Q: What chemical problem does this site pose for an antibody?

A: The target is the molybdopterin synthase sulfur carrier subunit from Alphaproteobacteria. The site mixes hydrophobic side chains with acidic and basic ones and includes a flexible-looking tail with exposed backbone. A binder has to cover the greasy parts while accommodating the polar groups beside them. All structures and binding outcomes here are computed, not measured.

Q: The target sequence is: MITCVYFAWVREGIGCESETIAPPADCTSLADIIHWLKGQSPGHHRVLADPSALRFAINLDHATLESPIREGDELAIFPPITGG

The starting antibody Fv is: VH: EVQLQESGPSLVKPSQTLSLTCSVTGDTSEYDEWSWIRKFPGNKLEYMGYIILPRIFGYHPSLKSRISITRDTSKNQHYLQLSSVTTEDTATYYCANLDNDYWGEGTLVTVSA VL: DIVLTQSPATLSVTPGDSVSLSCRASQSVIDKLHWYQQKSHESPRLLIKYASTRVSGIPSRFSGSGSGTDFTLSINSVETEDFGMYFCQQALEMLRTFGGGTKLEIK

Co-folded model of the target and the binder:
């Protein structure tokens, strides 16, 4: 089980502040999780369509799409910090 | 119901560090986003920065060298420090959770010799 | 840095008038543009989120429109309680920016 937490327009587009997910056991990287999450609803698909436009944290630390993710982790997803 | 209250000195001298506390009551999440915003004389608003987690924060570029936003989760408090203040930093300072439209009442800080 | 330019700076009207407030962004913010109201001695209050979605509890005389770089807040038949400051805010990025504000005042 992984806990996802969403911020700002990510939260609005997905439709919830947080959720607990049970991805397939072969989802071991953040990229795997994002790909799987895109299939969960139209909102997930739209918001997560270009993950390079988003920022991530796992268990209180900045993460990248290559970061490992494990049972019990907390994943935060939020907009770009600054364009400038 | 979530309530936010800013506290700290109302008068700070130039070159000193302005230090403010935001105290939060009510049910909150460890992952809530807390922002600091200030309103200058003349009714201009400036977004200063945010904190979500101790290592997940961001600061407006114009303040980047002078600002620090930190939190103490056990006290449900968030802190603003603004170093090397000048009279241009005189403003009403607000803490807020923008995702939920929660705002403190604001506190006026005057920078004067 | 995304700059928001609000116009006019001041709008003097009589209650019952209908008004439009403009916000122009220096680059596209898509629909990630919010409108706030701030009355004297109060904290800001969110009126419109994501360009056009009225927040629960906000009177229907308030409406928002626009996308990309040009946005409008409309107040149909201004009431005496509506006088105060109005700010747009881009929330495309975590580091938001505010417009310079429009003061709505009684003529």
């Amino acid at each position: 089980m992984i806990t996802c937490v969403y911020f700002a327009w990510v939260r609005e587009g997905i439709g919830c502040e947080s959720e607990t997910i049970a991805p397939p056991a072969d989802c071991t990287s953040l990229a795997d999780i994002i790909h799987w999450l895109k299939g969960q609803s139209p909102g997930h698909h739209r918001v997560l369509a270009d993950p390079s436009a988003l920022r991530f944290a796992i268990n209180l630390d900045h993460a990248t799409l290559e970061s490992p993710i494990r049972e019990g982790d907390e994943l935060a997803i939020f907009p770009p910090i600054t364009g400038g | 119901e979530v309530q936010l209250q800013e506290s700290g000195p109302s008068l700070v001298k130039p070159s000193q560090t302005l230090s403010l506390t935001c105290s939060v009551t009510g049910d909150t999440s460890e992952y809530d986003e807390w922002s600091w915003i200030r309103k200058f004389p003349g009714n201009k608003l400036e977004y200063m920065g945010y904190i979500i987690l101790p290592r997940i924060f961001g600061y407006h570029p114009s303040l980047k060298s002078r600002i620090s936003i930190t939190r103490d989760t056990s006290k449900n408090q968030h802190y603003l420090q603004l170093s090397s203040v000048t009279t241009e930093d005189t403003a009403t300072y607000y803490c807020a959770n923008l995702d939920n439209d929660y705002w403190g009442e604001g506190t006026l800080v005057t920078v004067s010799a | 840095d995304i700059v928001l330019t609000q116009s006019p700076a001041t709008l003097s009207v009589t209650p019952g008038d209908s008004v439009s407030l403009s916000c122009r962004a220096s680059q596209s913010v898509i629909d990630k543009l919010h409108w706030y109201q701030q009355k004297s001695h109060e904290s800001p209050r969110l009126l419109i989120k994501y360009a056009s979605t009225r927040v629960s509890g906000i009177p229907s005389r308030f409406s928002g429109s626009g996308s990309g770089t040009d946005f409008t807040l409309s107040i149909n038949s201004v009431e005496t309680e509506d006088f105060g400051m109005y700010f747009c805010q881009q929330a495309l990025e975590m580091l938001r920016t505010f417009g310079g504000g429009t003061k709505l005042e009684i003529k």

How do they fit together?

A: With each chain numbered sequentially, heavy-chain Y31, I52 and L53 cover target V5, F7 and L60. Light-chain K32 and Y50 lie against target W9, and light-chain CDR-L3 forms backbone hydrogen bonds with the tail at target P80 and I81. Salt bridges join heavy-chain R55 to target D61, heavy-chain D99 to target R11, and light-chain K49 to target E12.

Q: What does light-chain Y50W do?

A: It is predicted to bind worse than the starting design. The tyrosine in CDR-L2 packs against target W9 and E12. Tryptophan keeps both, reaches target A8 and hydrogen bonds to E12. These added contacts do not explain the decline, and the tyrosine stays.

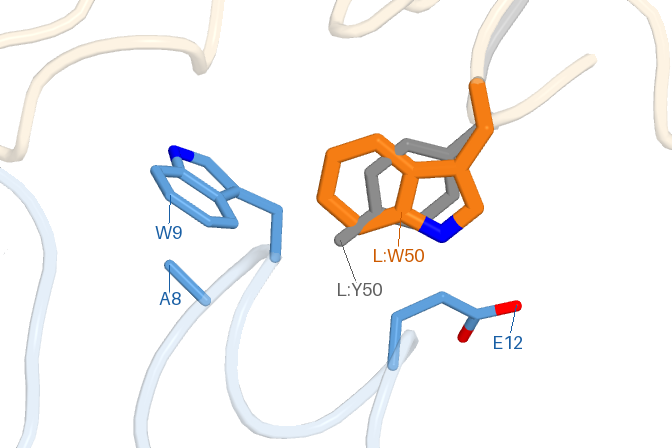
Light-chain Y50W is shown with target A8, W9 and E12, with the old side chain gray, the new one orange and target residues blue. These views use one predicted model apiece and draw its polar contacts as dashes; the text counts only contacts that most of the models share.

Q: And heavy-chain R55H?

A: The prediction is about level with the start. Histidine gives up this CDR-H2 arginine's salt bridge to target D61 and only grazes target L60, which suggests that the bridge is not essential. The starting design remains the current lead.

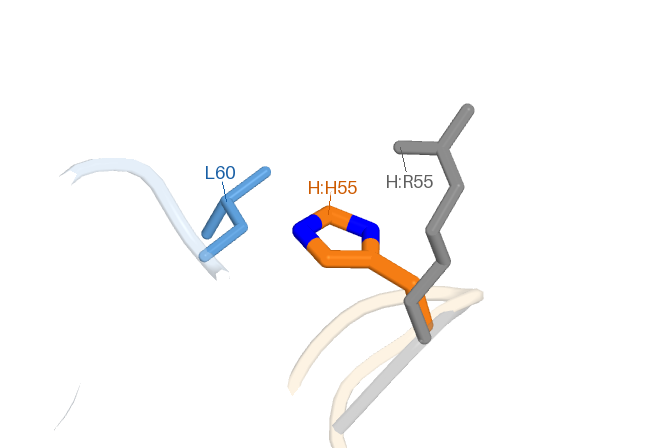
Heavy-chain R55H is shown near target L60, with the old binder laid onto the new pose.

Q: How does heavy-chain E30K fare?

A: This variant is more likely to bind, by the model. The CDR-H1 glutamate sits close to target E74, placing like charges together, whereas lysine forms a salt bridge with it. Turning repulsion into attraction is the probable benefit, and the variant becomes the current lead.

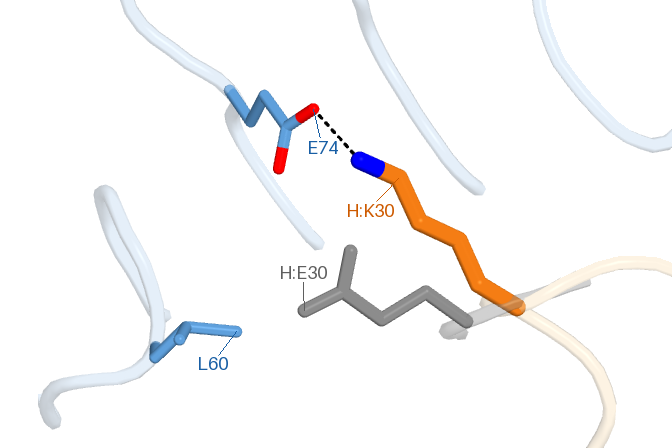
Heavy-chain E30K is shown with target L60 and E74.

Q: What about heavy-chain Y31R with light-chain L95P?

A: The pair comes out far behind the current lead in the prediction. Heavy-chain Y31 packs against target V5 and E74 and hydrogen bonds to E74. Light-chain L95 rests on target I81 and T82, with a backbone hydrogen bond to I81. The variant cannot be placed reliably, so its contacts are unknown. Arginine removes an aromatic ring and proline has no backbone NH to donate; either could be responsible.

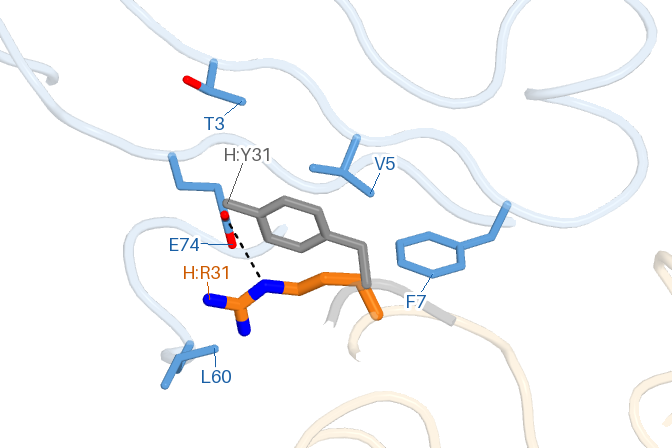
Heavy-chain Y31R is shown with target T3, V5, F7, L60 and E74.

Q: What happens with light-chain K32F?

A: It is a much poorer predicted binder. Both lysine and phenylalanine at this CDR-L1 position pack against target W9, so the contacts leave the drop unexplained. Lysine can lay its flexible chain along an indole and offer its charge to the ring, which may suit this spot better than another aromatic group.

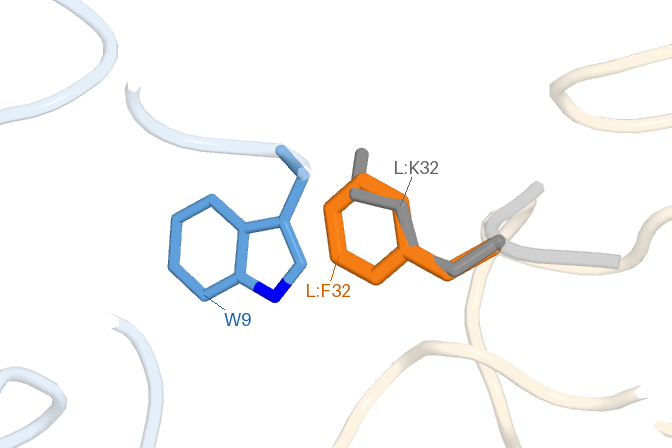
Light-chain K32F is shown beside target W9.

Q: And heavy-chain Y31W together with light-chain R96T?

A: By the model, this variant is far less likely to bind. The tryptophan spreads over target V5, F7, L60 and A76 but loses the tyrosine's packing and hydrogen bond with target E74. Light-chain R96 brushes target A8, while threonine makes no lasting contact. An unfavorable approach of heavy-chain D32 to target E17 also disappears, without rescuing the variant. The cost cannot be assigned to either substitution alone.

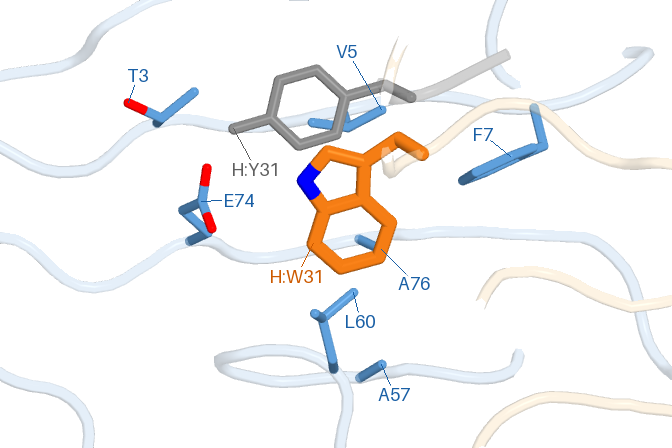
Heavy-chain Y31W is shown with target T3, V5, F7, A57, L60, E74 and A76.

Q: What comes of heavy-chain N100W?

A: Predicted binding is much worse. The CDR-H3 asparagine only skims target R11, whereas tryptophan packs against R11 and target E17. Heavy-chain Y31 also gains contact with target L60 and A76, and heavy-chain D99 gains a backbone hydrogen bond to R11. None of this accounts for the result, though a bulky ring might strain the short loop.

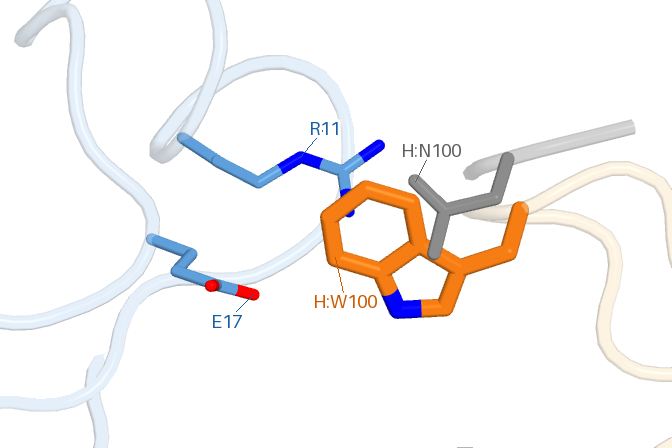
Heavy-chain N100W is shown with target R11 and E17.

Q: How about light-chain R96K?

A: It comes out behind in the prediction. Lysine preserves the positive charge but loses the arginine's faint contact with target A8. So small a contact is a thin explanation. Arginine may help hold CDR-L3 in shape, which would also be consistent with the variant carrying threonine here.

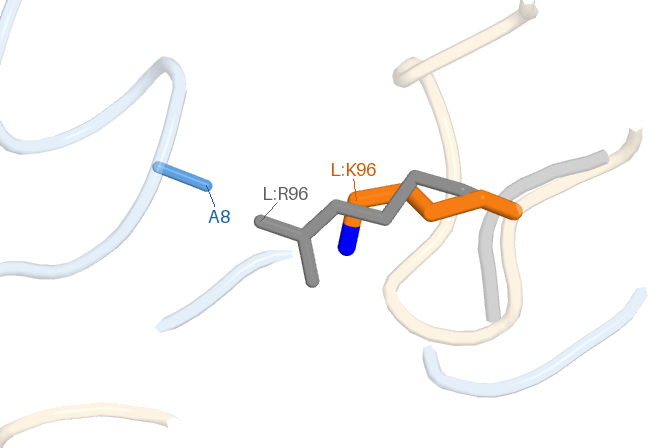
Light-chain R96K is shown near target A8.

Q: What does heavy-chain R55S give?

A: A poorer predicted binder than the current lead. The salt bridge to target D61 is replaced by a hydrogen bond to the backbone of target L60 and another from the serine's backbone to target H62. Histidine also loses the bridge, with no clear penalty, so that loss alone is an unlikely explanation. Serine may simply be too small.

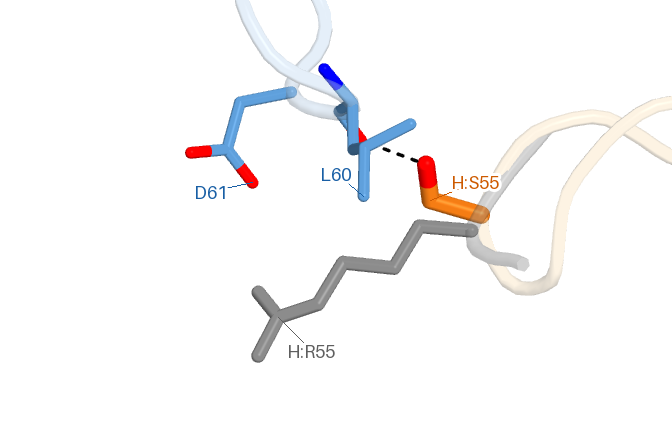
Heavy-chain R55S is shown with target L60 and D61.

Q: And heavy-chain G58A?

A: Predicted binding is essentially unchanged. Glycine and alanine in this part of CDR-H2 both make only glancing contact with target I81. Heavy-chain Y50 loses its packing on I81, while heavy-chain D32 is no longer close to the like-charged target E17, and these effects may cancel. The current lead keeps its glycine.

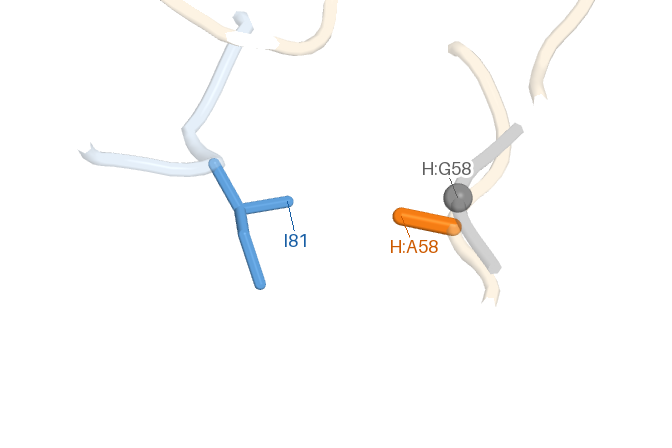
Heavy-chain G58A is shown near target I81.

Q: What about heavy-chain Y50W with light-chain I30S?

A: Together they are predicted to bind better. Tryptophan packs on target I81, as the CDR-H2 tyrosine does, while light-chain L95 loses its packing there. Neither isoleucine nor serine at light-chain position 30 touches the target consistently. A broader ring may cover I81 better, or serine may favor the shape of CDR-L1, but their effects are not separated. Both join heavy-chain E30K in the current lead.

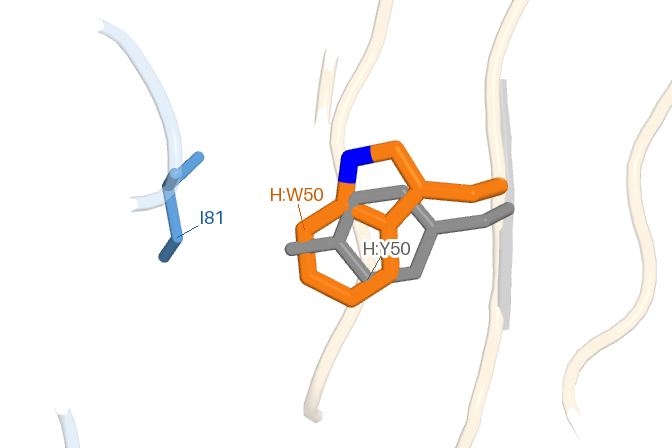
Heavy-chain Y50W is shown beside target I81.

Q: How does heavy-chain R55Q with light-chain E93G fare?

A: The variant falls far behind in the prediction. In the current lead, heavy-chain R55 pairs with target D61, and light-chain E93 packs on target T82 and hydrogen bonds to the backbone of target G83. No dependable binding arrangement emerges for the variant. Glutamine removes a charge, and glycine removes a side chain and may loosen CDR-L3, but the share of each is unknown.

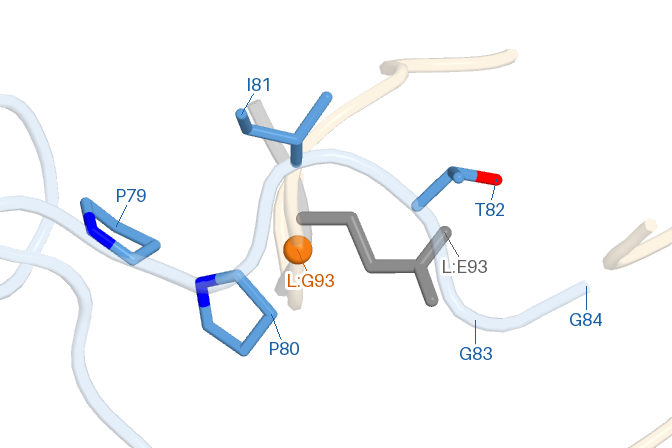
Light-chain E93G is shown with target P79 through G84, with the variant laid onto the earlier design's pose.

Q: What does heavy-chain I52V do?

A: It makes binding less likely, by the model. In the current lead, this CDR-H2 isoleucine touches both target F7 and F78. Valine, one carbon smaller, reaches only F7, suggesting that the extra length helps fill the space beside these rings.

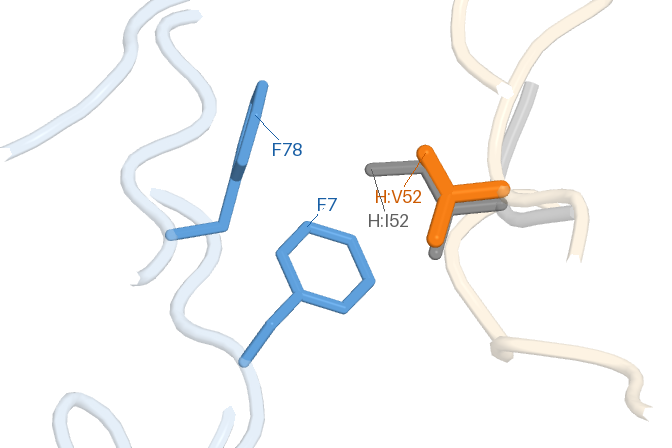
Heavy-chain I52V is shown with target F7 and F78.

Q: And heavy-chain D99Y?

A: This variant comes out ahead in the prediction. The CDR-H3 aspartate forms a salt bridge with target R11 and a hydrogen bond to the backbone of target A8. Tyrosine instead packs against A8, R11 and target E12, and hydrogen bonds to E12.

Elsewhere, heavy-chain S29 gains a hydrogen bond to target E17, and heavy-chain Y31 gains packing on E17 and a backbone hydrogen bond to R11. Heavy-chain K30 loses its bridge to target E74, and light-chain M94 loses its packing on target I81. The ring's fit against the helix and the shifted CDR-H1 contacts apparently outweigh the losses, and this becomes the current lead.

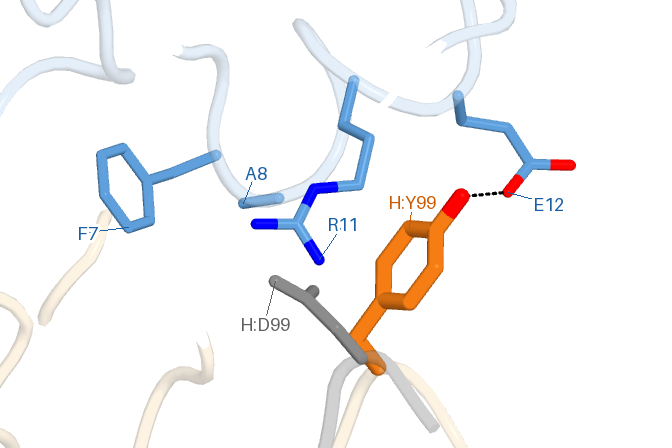
Heavy-chain D99Y is shown with target F7, A8, R11 and E12.

Q: What happens with heavy-chain S29N and I56L together?

A: They give a far poorer predicted binder. Asparagine retains the serine's hydrogen bond to target E17. Heavy-chain I56 packs against target A57, H62 and F78, but leucine has no stable contact. Heavy-chain I52 also loses target F78 and heavy-chain Y31 loses E17, although light-chain M94 regains target I81. The lost packing suggests that isoleucine's branching matters, but a contribution from asparagine cannot be excluded.

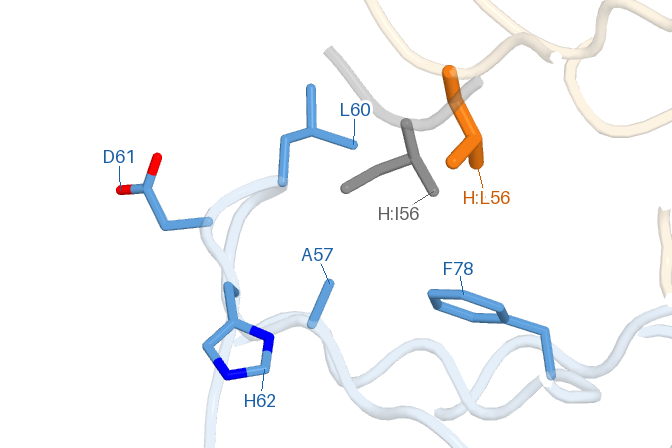
Heavy-chain I56L is shown with target A57, L60, D61, H62 and F78.

Q: Which design is best overall?

A: The one carrying heavy-chain E30K, Y50W and D99Y with light-chain I30S. It is predicted to bind far better than the start, and its interface is modelled with confidence.

Its sequence is: VH: EVQLQESGPSLVKPSQTLSLTCSVTGDTSKYDEWSWIRKFPGNKLEYMGWIILPRIFGYHPSLKSRISITRDTSKNQHYLQLSSVTTEDTATYYCANLYNDYWGEGTLVTVSA VL: DIVLTQSPATLSVTPGDSVSLSCRASQSVSDKLHWYQQKSHESPRLLIKYASTRVSGIPSRFSGSGSGTDFTLSINSVETEDFGMYFCQQALEMLRTFGGGTKLEIK

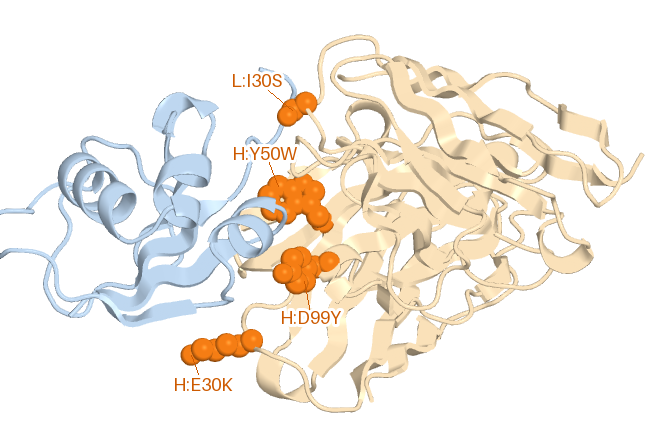
The whole final complex is shown with the target pale blue, the binder pale orange and side chains that differ from the start as orange spheres.

Q: What does this target want from a binder?

A: The predictions favor closely fitted hydrophobic side chains over target F7, L60 and F78, supplied by heavy-chain I52, L53 and I56. They favor tyrosines that both pack and hydrogen bond: heavy-chain Y31 at target E74 and heavy-chain Y99 at target R11 and E12. Target W9 is best served by light-chain K32 and Y50. The tail is held by the backbone of light-chain M94 and L95 and by light-chain E93, with heavy-chain W50 on target I81, although that tryptophan's benefit appears only alongside light-chain S30.

Lysine is preferred to glutamate at heavy-chain 30, even though its salt bridge does not persist. Arginine or histidine suits heavy-chain 55, and arginine suits light-chain 96. The predictions disfavor smaller side chains such as heavy-chain V52 and S55, and bulky rings such as light-chain F32, light-chain W50 and heavy-chain W100, even where those rings add contacts.